# Side-chain substitutions at a nanobody–hemolysin interface

A loop serine, ringed by hydrogen-bonding partners from the starting nanobody (VHH), was the most distinctive residue of this site on hemolysin from Pseudomonadota. All structures and binding effects described here were predicted by computation, and none was measured.

Target sequence: MSHNQYQQFNVGPGGALLNNSATLVNTQLAGYISGNPNLKNGSARIILNEVTQPNPSQLRGYLEVAGQRAQVVIANPWGITCSGCGFINTPQATLTTARRN

Starting binder: QVQLQESGGGSVQAGGSLRLSCVASGSFFSIYNFDWYRQAPGKQRELVAGIRSGGDTYYGDFVKGRFTISRDNAKNTVYLQMDSLKPEDTAVYYCAAYRQHGGLRDLDYWGHGTQVTVSS

In silico complex, binder last:
Amino acid sequence: MSHNQYQQFNVGPGGALLNNSATLVNTQLAGYISGNPNLKNGSARIILNEVTQPNPSQLRGYLEVAGQRAQVVIANPWGITCSGCGFINTPQATLTTARRN
Amino acid sequence: QVQLQESGGGSVQAGGSLRLSCVASGSFFSIYNFDWYRQAPGKQRELVAGIRSGGDTYYGDFVKGRFTISRDNAKNTVYLQMDSLKPEDTAVYYCAAYRQHGGLRDLDYWGHGTQVTVSS
């Protein structure tokens, strides 16, 4: 599981990538992109994205997992809005306002 | 928003050298990561080199020590020094800028490209 913490987590209308590849990878949204240097232990099967500041998330485009297919969790206690959002290369996307204990 | 302008392309003989520049306009150059890509006609775009805001560099396998990427934050410029050029390096070279926080990466900003032609 990859666990990332964010002050804010938003996806604009053009989309964004969750980079789950340590090396060059081809993506649907952006073609080839460089690898994620933070994946020193390889790709994750679950990507947890936790928002830790009071900034509601605005998901206004597609979010693509780049590289190995992974489950996506977006956790934001301050709210998540999907307006034209979608997900690519994930078996399951979970949007939650639950806090971690 | 970032606008990127490449320069330094041209024609050279095999074995020659070129230095490409990518000048970025906009605020906060120092927080951006930069990649150089290339695309030859009929081929897929490929990563040439990249340099992160922290200074880490990486290169495509075909580079094999022939190219060096660098950045100058005072001039808002990224350079690609290309040595020992081969005809196979002929392509349009593109500069791209991006930010990545954790695993989240916004879509890249792209320059218009500069042509590099290497003749035998």

Numbering is sequential along each chain rather than by an antibody scheme. The serine, target Ser34, initially formed hydrogen bonds with binder Asp35, Tyr37, Tyr58, Tyr98 and Arg105, while the binder's CDR3 loop paired its backbone with target Leu17 and Asn19. Each variant was built on, and compared with, the best binder so far, termed the template.

## The CDR3 tip

The variant with tyrosine in place of Gly103 was predicted to be a stronger binder than the starting design. Glycine had offered only backbone hydrogen bonds, to target Tyr6 and Asn19. Tyrosine kept these, hydrogen-bonded to target Ser2 and settled among target Asn4, Leu18, Asn19, Asn20, Leu39, Ala44 and Ile47. Its ring probably filled a vacant, partly hydrophobic recess. This variant became the template.

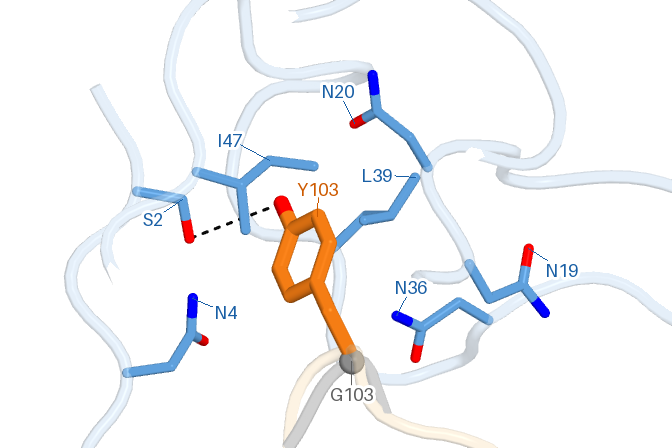
Tyrosine (new side chain, orange) in place of Gly103 (old residue, gray), with target Ser2, Asn4, Asn19, Leu39 and Ile47 (blue). Each close-up shows one of several predicted models, with close polar atoms joined by dashes; a bond that most other predictions lack is treated as absent in the text.

## The serine loop and its partners

With phenylalanine in place of Tyr58, the nanobody was expected to be an equivalent binder. This CDR2 ring still rested against target Ser34 but no longer hydrogen-bonded to it, suggesting that the hydroxyl contributed little. The template kept tyrosine.

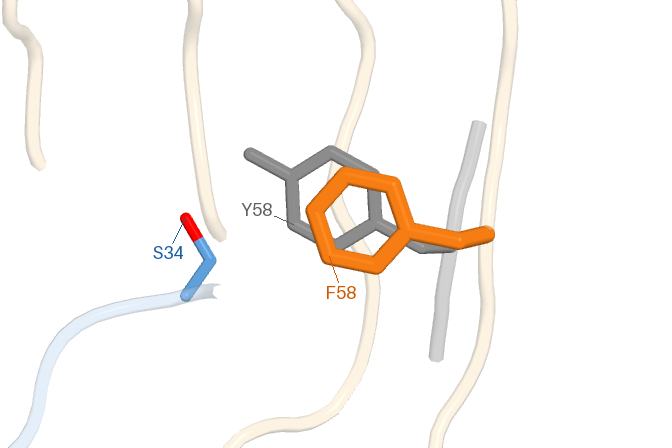
Phenylalanine in place of Tyr58, beside target Ser34.

With serine in place of Arg52 and leucine in place of Arg105, predicted recognition of the target was far poorer. Ser52 lost the arginine's contacts with target Gly35 and Pro37. Leu105 preserved backbone pairing with target Leu17 and met target Asn19, but gave up target Ile33 and the hydrogen bonds to target Ser34. Either shortening could have loosened the hold on this loop, and neither was retained.

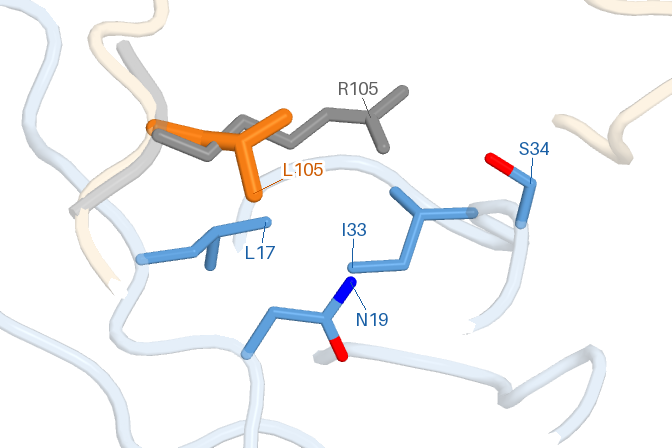
Leucine in place of Arg105, with target Leu17, Asn19, Ile33 and Ser34.

The variant with threonine in place of Asp35 and arginine in place of Gln100 was modelled to bind much less tightly than the template. Thr35 lost the hydrogen bond to target Ser34, as did binder Tyr98. Arg100 exchanged hydrogen bonds to target Asn19 and Asn36 for contact with target Pro37. Disruption of this polar network was a likely cause, although the substitutions were not separated.

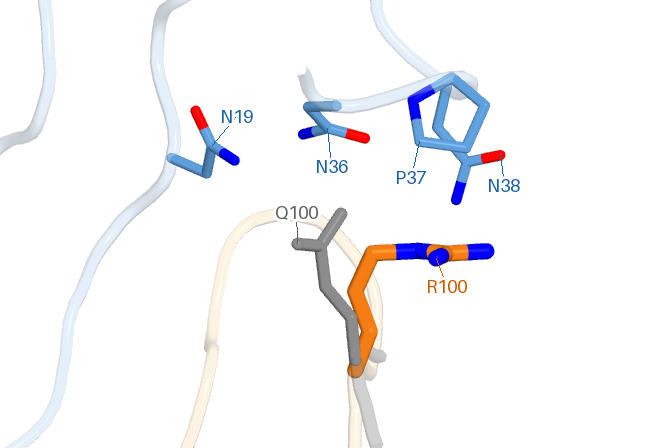
Arginine in place of Gln100, with target Asn19, Asn36, Pro37 and Asn38.

## The flanks of CDR3

Arginine in place of Leu107 was classified by the prediction as affinity-reducing. Leucine had lain against target Gly14, Gly15 and Leu17, whereas arginine only grazed target Gly15. A charged side chain apparently suited this largely nonpolar surface less well.

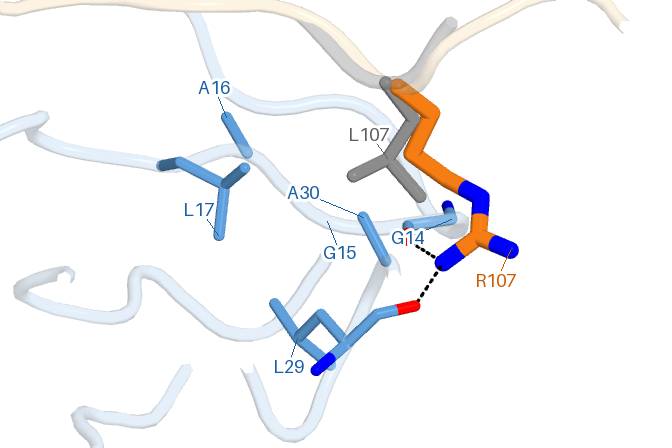
Arginine in place of Leu107, with target Gly14, Gly15, Leu17 and Leu29.

The variant with lysine in place of Tyr98 was predicted to be a far weaker binder than the template. Tyrosine had hydrogen-bonded to target Ser34, and a flexible, charged lysine may have been a poor replacement for a hydroxyl held on a rigid ring. The variant could not be placed reliably, leaving its contacts unknown.

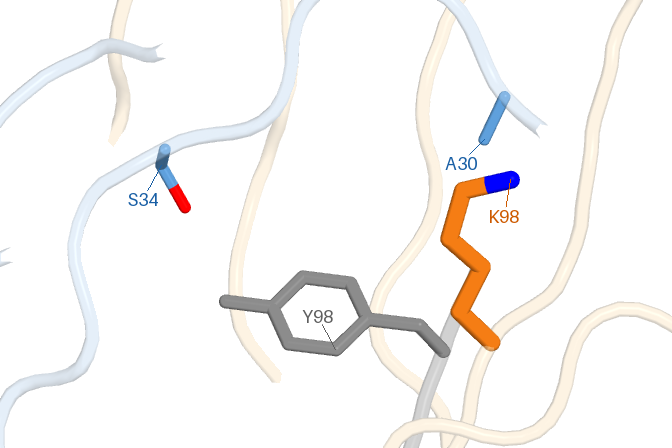
Lysine in place of Tyr98, with target Ala30 and Ser34.

With tyrosine in place of Leu107, the nanobody was expected to be an inferior binder. The ring touched target Gly14 but lost target Gly15 and Leu17, and hydrogen bonds from binder Tyr98 to target Ser34 and binder Gln100 to target Asn19 disappeared. The added bulk may have displaced the loop.

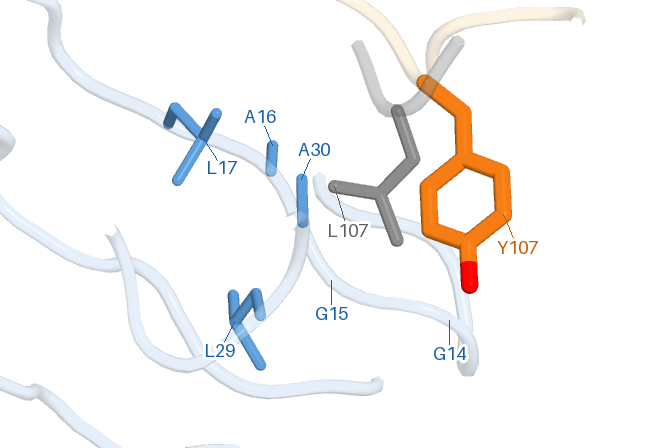
Tyrosine in place of Leu107, with target Gly14, Gly15, Leu17 and Leu29.

With tyrosine in place of Asp108, computed recognition of the target was better. Aspartate had made no lasting contact, whereas tyrosine lay against target Ile33 and hydrogen-bonded to the backbone and side chain of target Ser34. Binder Leu107 also gained target Ala16 and Leu29. These additions apparently outweighed contacts lost by binder Gln100 and Arg105, and the variant became the template.

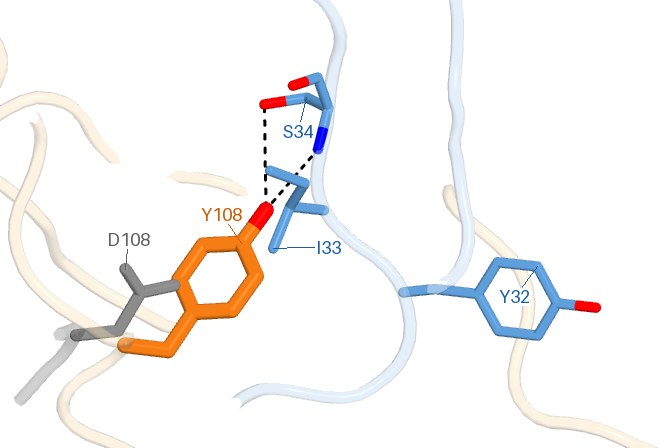
Tyrosine in place of Asp108, with target Tyr32, Ile33 and Ser34.

The variant with phenylalanine in place of Leu107 and valine in place of Tyr108 was modelled to bind much less tightly. Leucine's packing against target Ala16, Leu17 and Leu29 gave way to glancing contact with target Gly14 and Leu29. Val108 merely brushed target Ala30 and Ile33 and lacked tyrosine's hydrogen bonds. Both positions seemed to fit worse, but their shares of the loss were unresolved.

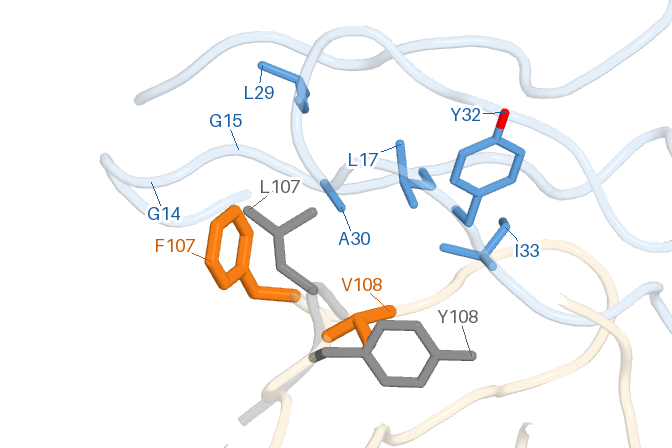
Phenylalanine in place of Leu107 and valine in place of Tyr108, with target Gly14, Leu17, Leu29, Ala30 and Ile33.

## Central CDR3 and the target strands

Tyrosine in place of Arg105 was predicted to be strongly affinity-reducing. Arginine had paired with the backbone of target Leu17 and extended along target Asn19 and Ile33. A rigid ring may have been unable to follow that path, although no dependable structure emerged to show this.

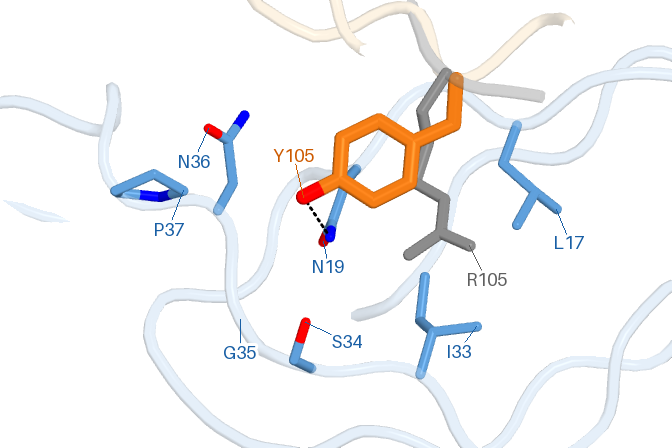
Tyrosine in place of Arg105, with target Leu17, Asn19, Ile33 and Ser34.

The variant with serine in place of His101 was essentially no different from the template in predicted binding. Serine maintained contact with target Tyr6 but lost the hydrogen bond to the backbone of target Gln5, while the backbone of binder Tyr103 gained one to target Tyr6. The imidazole thus appeared dispensable, though the template kept it.

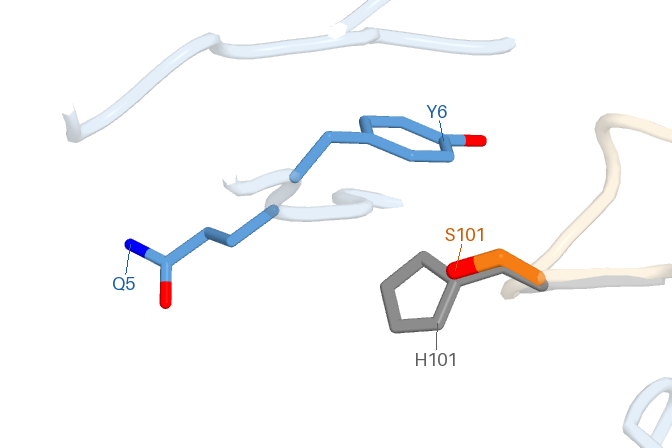
Serine in place of His101, with target Gln5 and Tyr6.

With serine in place of Leu104, the nanobody was expected to be an inferior binder. Leucine had nestled among target Tyr6, Phe9 and Leu18, of which serine reached only Tyr6. The small polar side chain probably left this hydrophobic patch poorly covered.

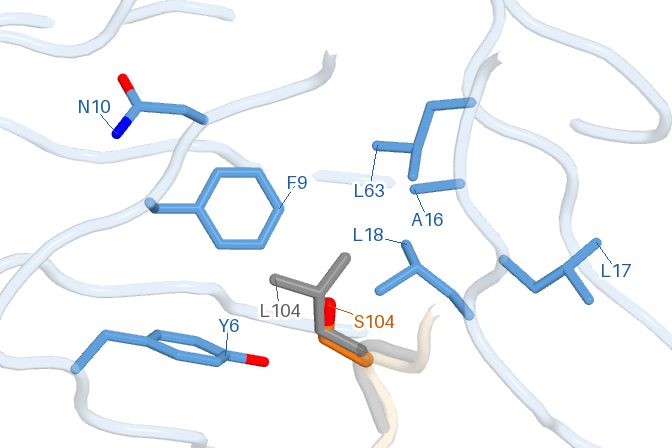
Serine in place of Leu104, with target Tyr6, Phe9 and Leu18.

With leucine in place of binder Tyr32 and alanine in place of Gly102, predicted recognition was better. Position 32, in CDR1, had no persistent target contact before or after. Ala102 kept the backbone hydrogen bonds to target Asn36 and Asn38 and added packing against target Asn4 and Tyr6. The new methyl group offered a plausible explanation, but neither substitution was tested alone. Both entered the template.

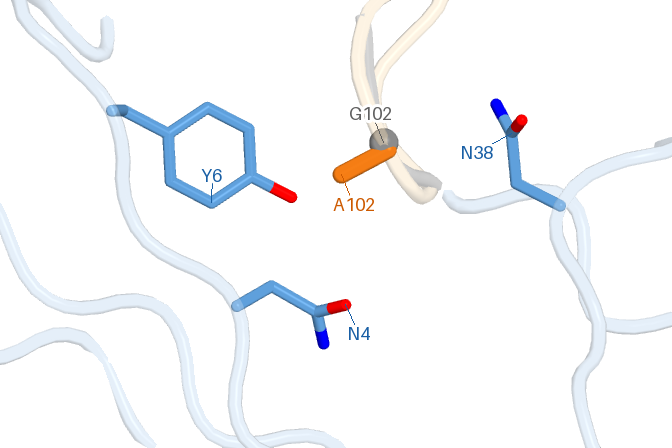
Alanine in place of Gly102, with target Asn4, Tyr6 and Asn38.

## The nonpolar patches and the adjoining loop

The variant with glutamine in place of Tyr98 and proline in place of Leu107 was computed to bind far less tightly. In the template, Tyr98 had bonded to target Ser34, and Leu107 had covered target Gly15, Ala16, Leu17 and Leu29. Loss of either interaction, or proline's constraint on the backbone, might have been responsible, but the variant's binding geometry was uncertain.

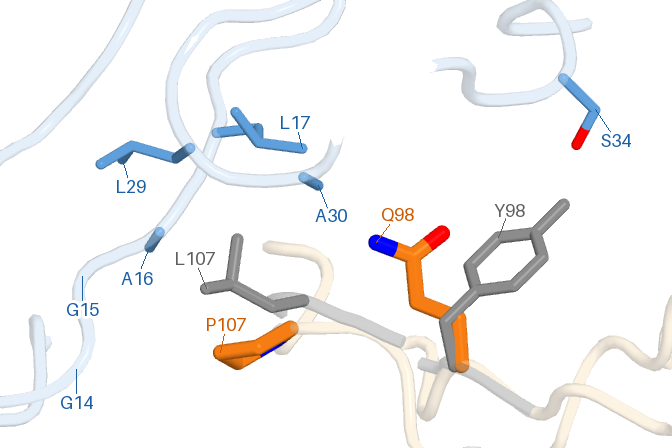
Glutamine in place of Tyr98 and proline in place of Leu107, laid onto the template's pose, with target Gly15, Leu17, Leu29 and Ser34.

Glutamate in place of Leu104 was classified by the prediction as strongly affinity-reducing. No trustworthy arrangement of the complex was obtained. The cost of burying a charge among target Tyr6, Phe9 and Leu18 could explain a penalty larger than that of serine.

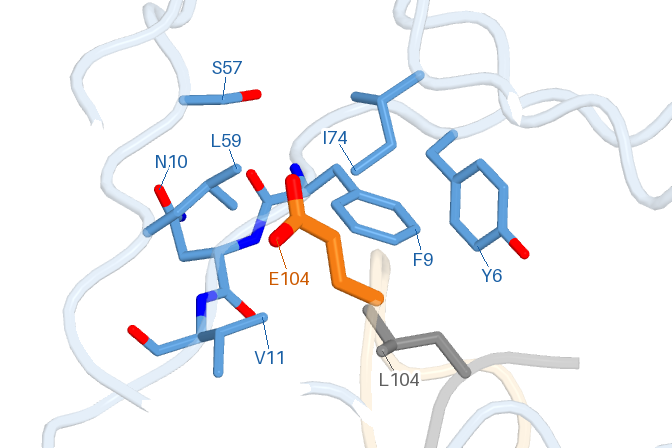
Glutamate in place of Leu104, laid onto the template's pose, with target Tyr6, Phe9, Asn10 and Val11.

The variant with proline in place of Arg105 and phenylalanine in place of Tyr108 was predicted to be a much weaker binder. Proline lacks an amide hydrogen and may have disturbed backbone pairing with target Leu17, while phenylalanine lacks the hydroxyl that had bonded to the backbone of target Ser34. Without a reliable model of the complex, both explanations remained tentative.

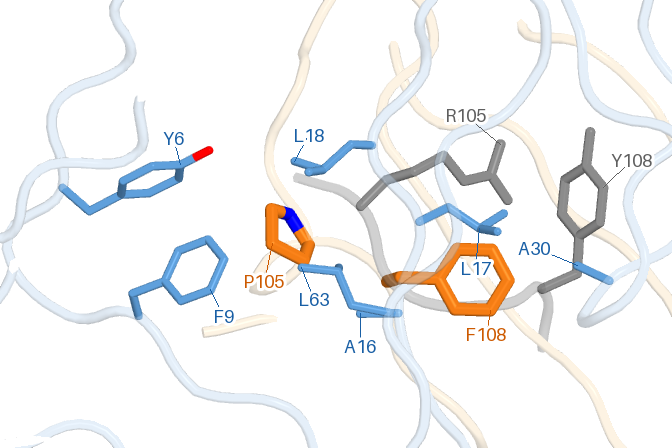
Proline in place of Arg105 and phenylalanine in place of Tyr108, with target Ala16, Leu17, Leu18 and Ala30.

With glutamate in place of Arg52 and histidine in place of Tyr98, the nanobody was expected to be a markedly inferior binder. Glu52 still met target Pro37 but lost the hydrogen bond to the backbone of target Gly35, and His98 scarcely reached target Ser34. Losing a donor at one position and reach at the other may each have contributed.

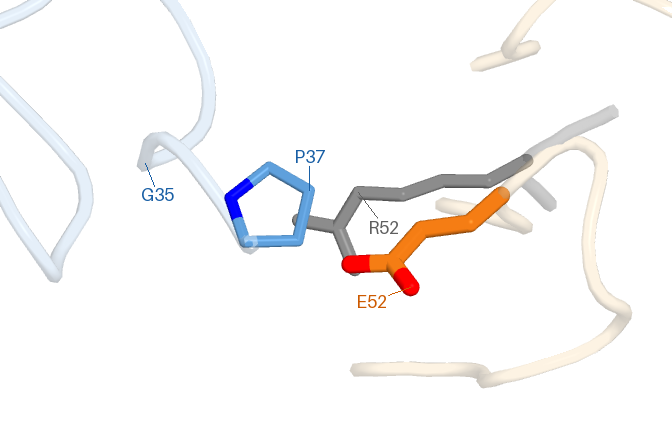
Glutamate in place of Arg52, with target Gly35 and Pro37.

With threonine in place of Leu104 and tyrosine in place of Leu107, modelled recognition was far poorer. The leucines had covered the patches around target Phe9 and Leu17, respectively, and their replacements could not be located with confidence. The result agreed with the earlier penalties for polarity at 104 and tyrosine at 107, without apportioning the loss.

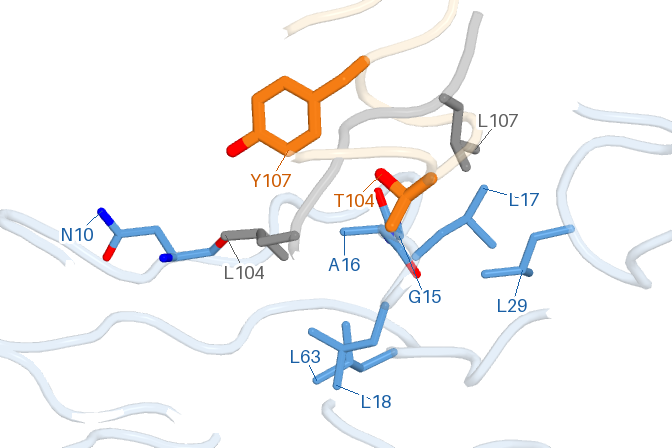
Threonine in place of Leu104 and tyrosine in place of Leu107, laid onto the template's pose, with target Ala16, Leu17, Leu18 and Leu29.

The variant with methionine in place of Leu104 was predicted to bind about as tightly as the template. Methionine preserved contact with target Tyr6, Phe9 and Leu18 and added target Ala16, while binder Tyr103 lost its backbone hydrogen bond to target Tyr6. A hydrophobic side chain of similar size apparently sufficed, and the template kept leucine.

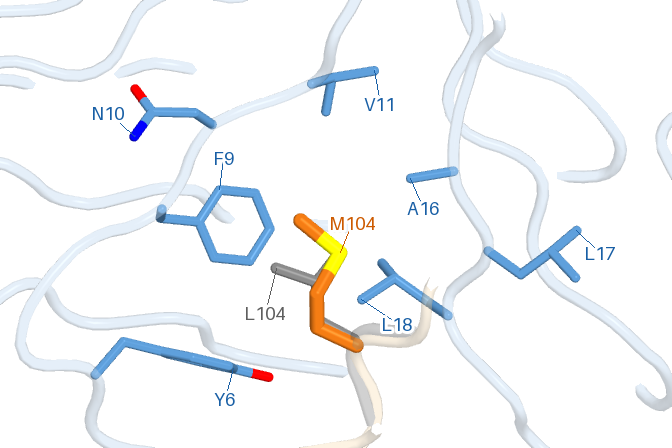
Methionine in place of Leu104, with target Tyr6, Phe9, Ala16 and Leu18.

## The interface as a whole

The best design carried leucine in place of Tyr32, alanine in place of Gly102, and tyrosine in place of both Gly103 and Asp108. Its predicted binding was far better than that of the starting design, and its interface was modelled with confidence.

Final binder: QVQLQESGGGSVQAGGSLRLSCVASGSFFSILNFDWYRQAPGKQRELVAGIRSGGDTYYGDFVKGRFTISRDNAKNTVYLQMDSLKPEDTAVYYCAAYRQHAYLRDLYYWGHGTQVTVSS

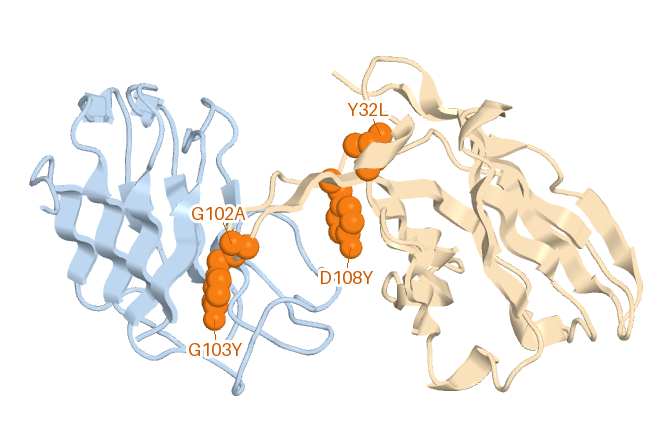
The final complex, with the target pale blue, the binder pale orange and side chains that differ from the start as orange spheres.

The predictions favored a CDR3 that paired its backbone with target Leu17 and Asn19 and filled the surrounding surface: tyrosine at binder position 103, leucine or methionine at 104, and leucine at 107. Alanine at 102 was favored in combination with leucine at 32. Along the target's Ser34 loop, they favored Tyr98, Arg105 and Tyr108 on the binder, with Asp35, Arg52 and Gln100 supported as hydrogen-bonding partners only by paired substitutions. Binder positions 58 and 101 tolerated phenylalanine and serine, respectively.

The predictions disfavored polar or charged residues at 104, arginine or aromatic rings at 107, and every variant that replaced Tyr98 or Arg105. Proline at 105 or 107 also appeared best avoided, although it was examined only alongside other substitutions.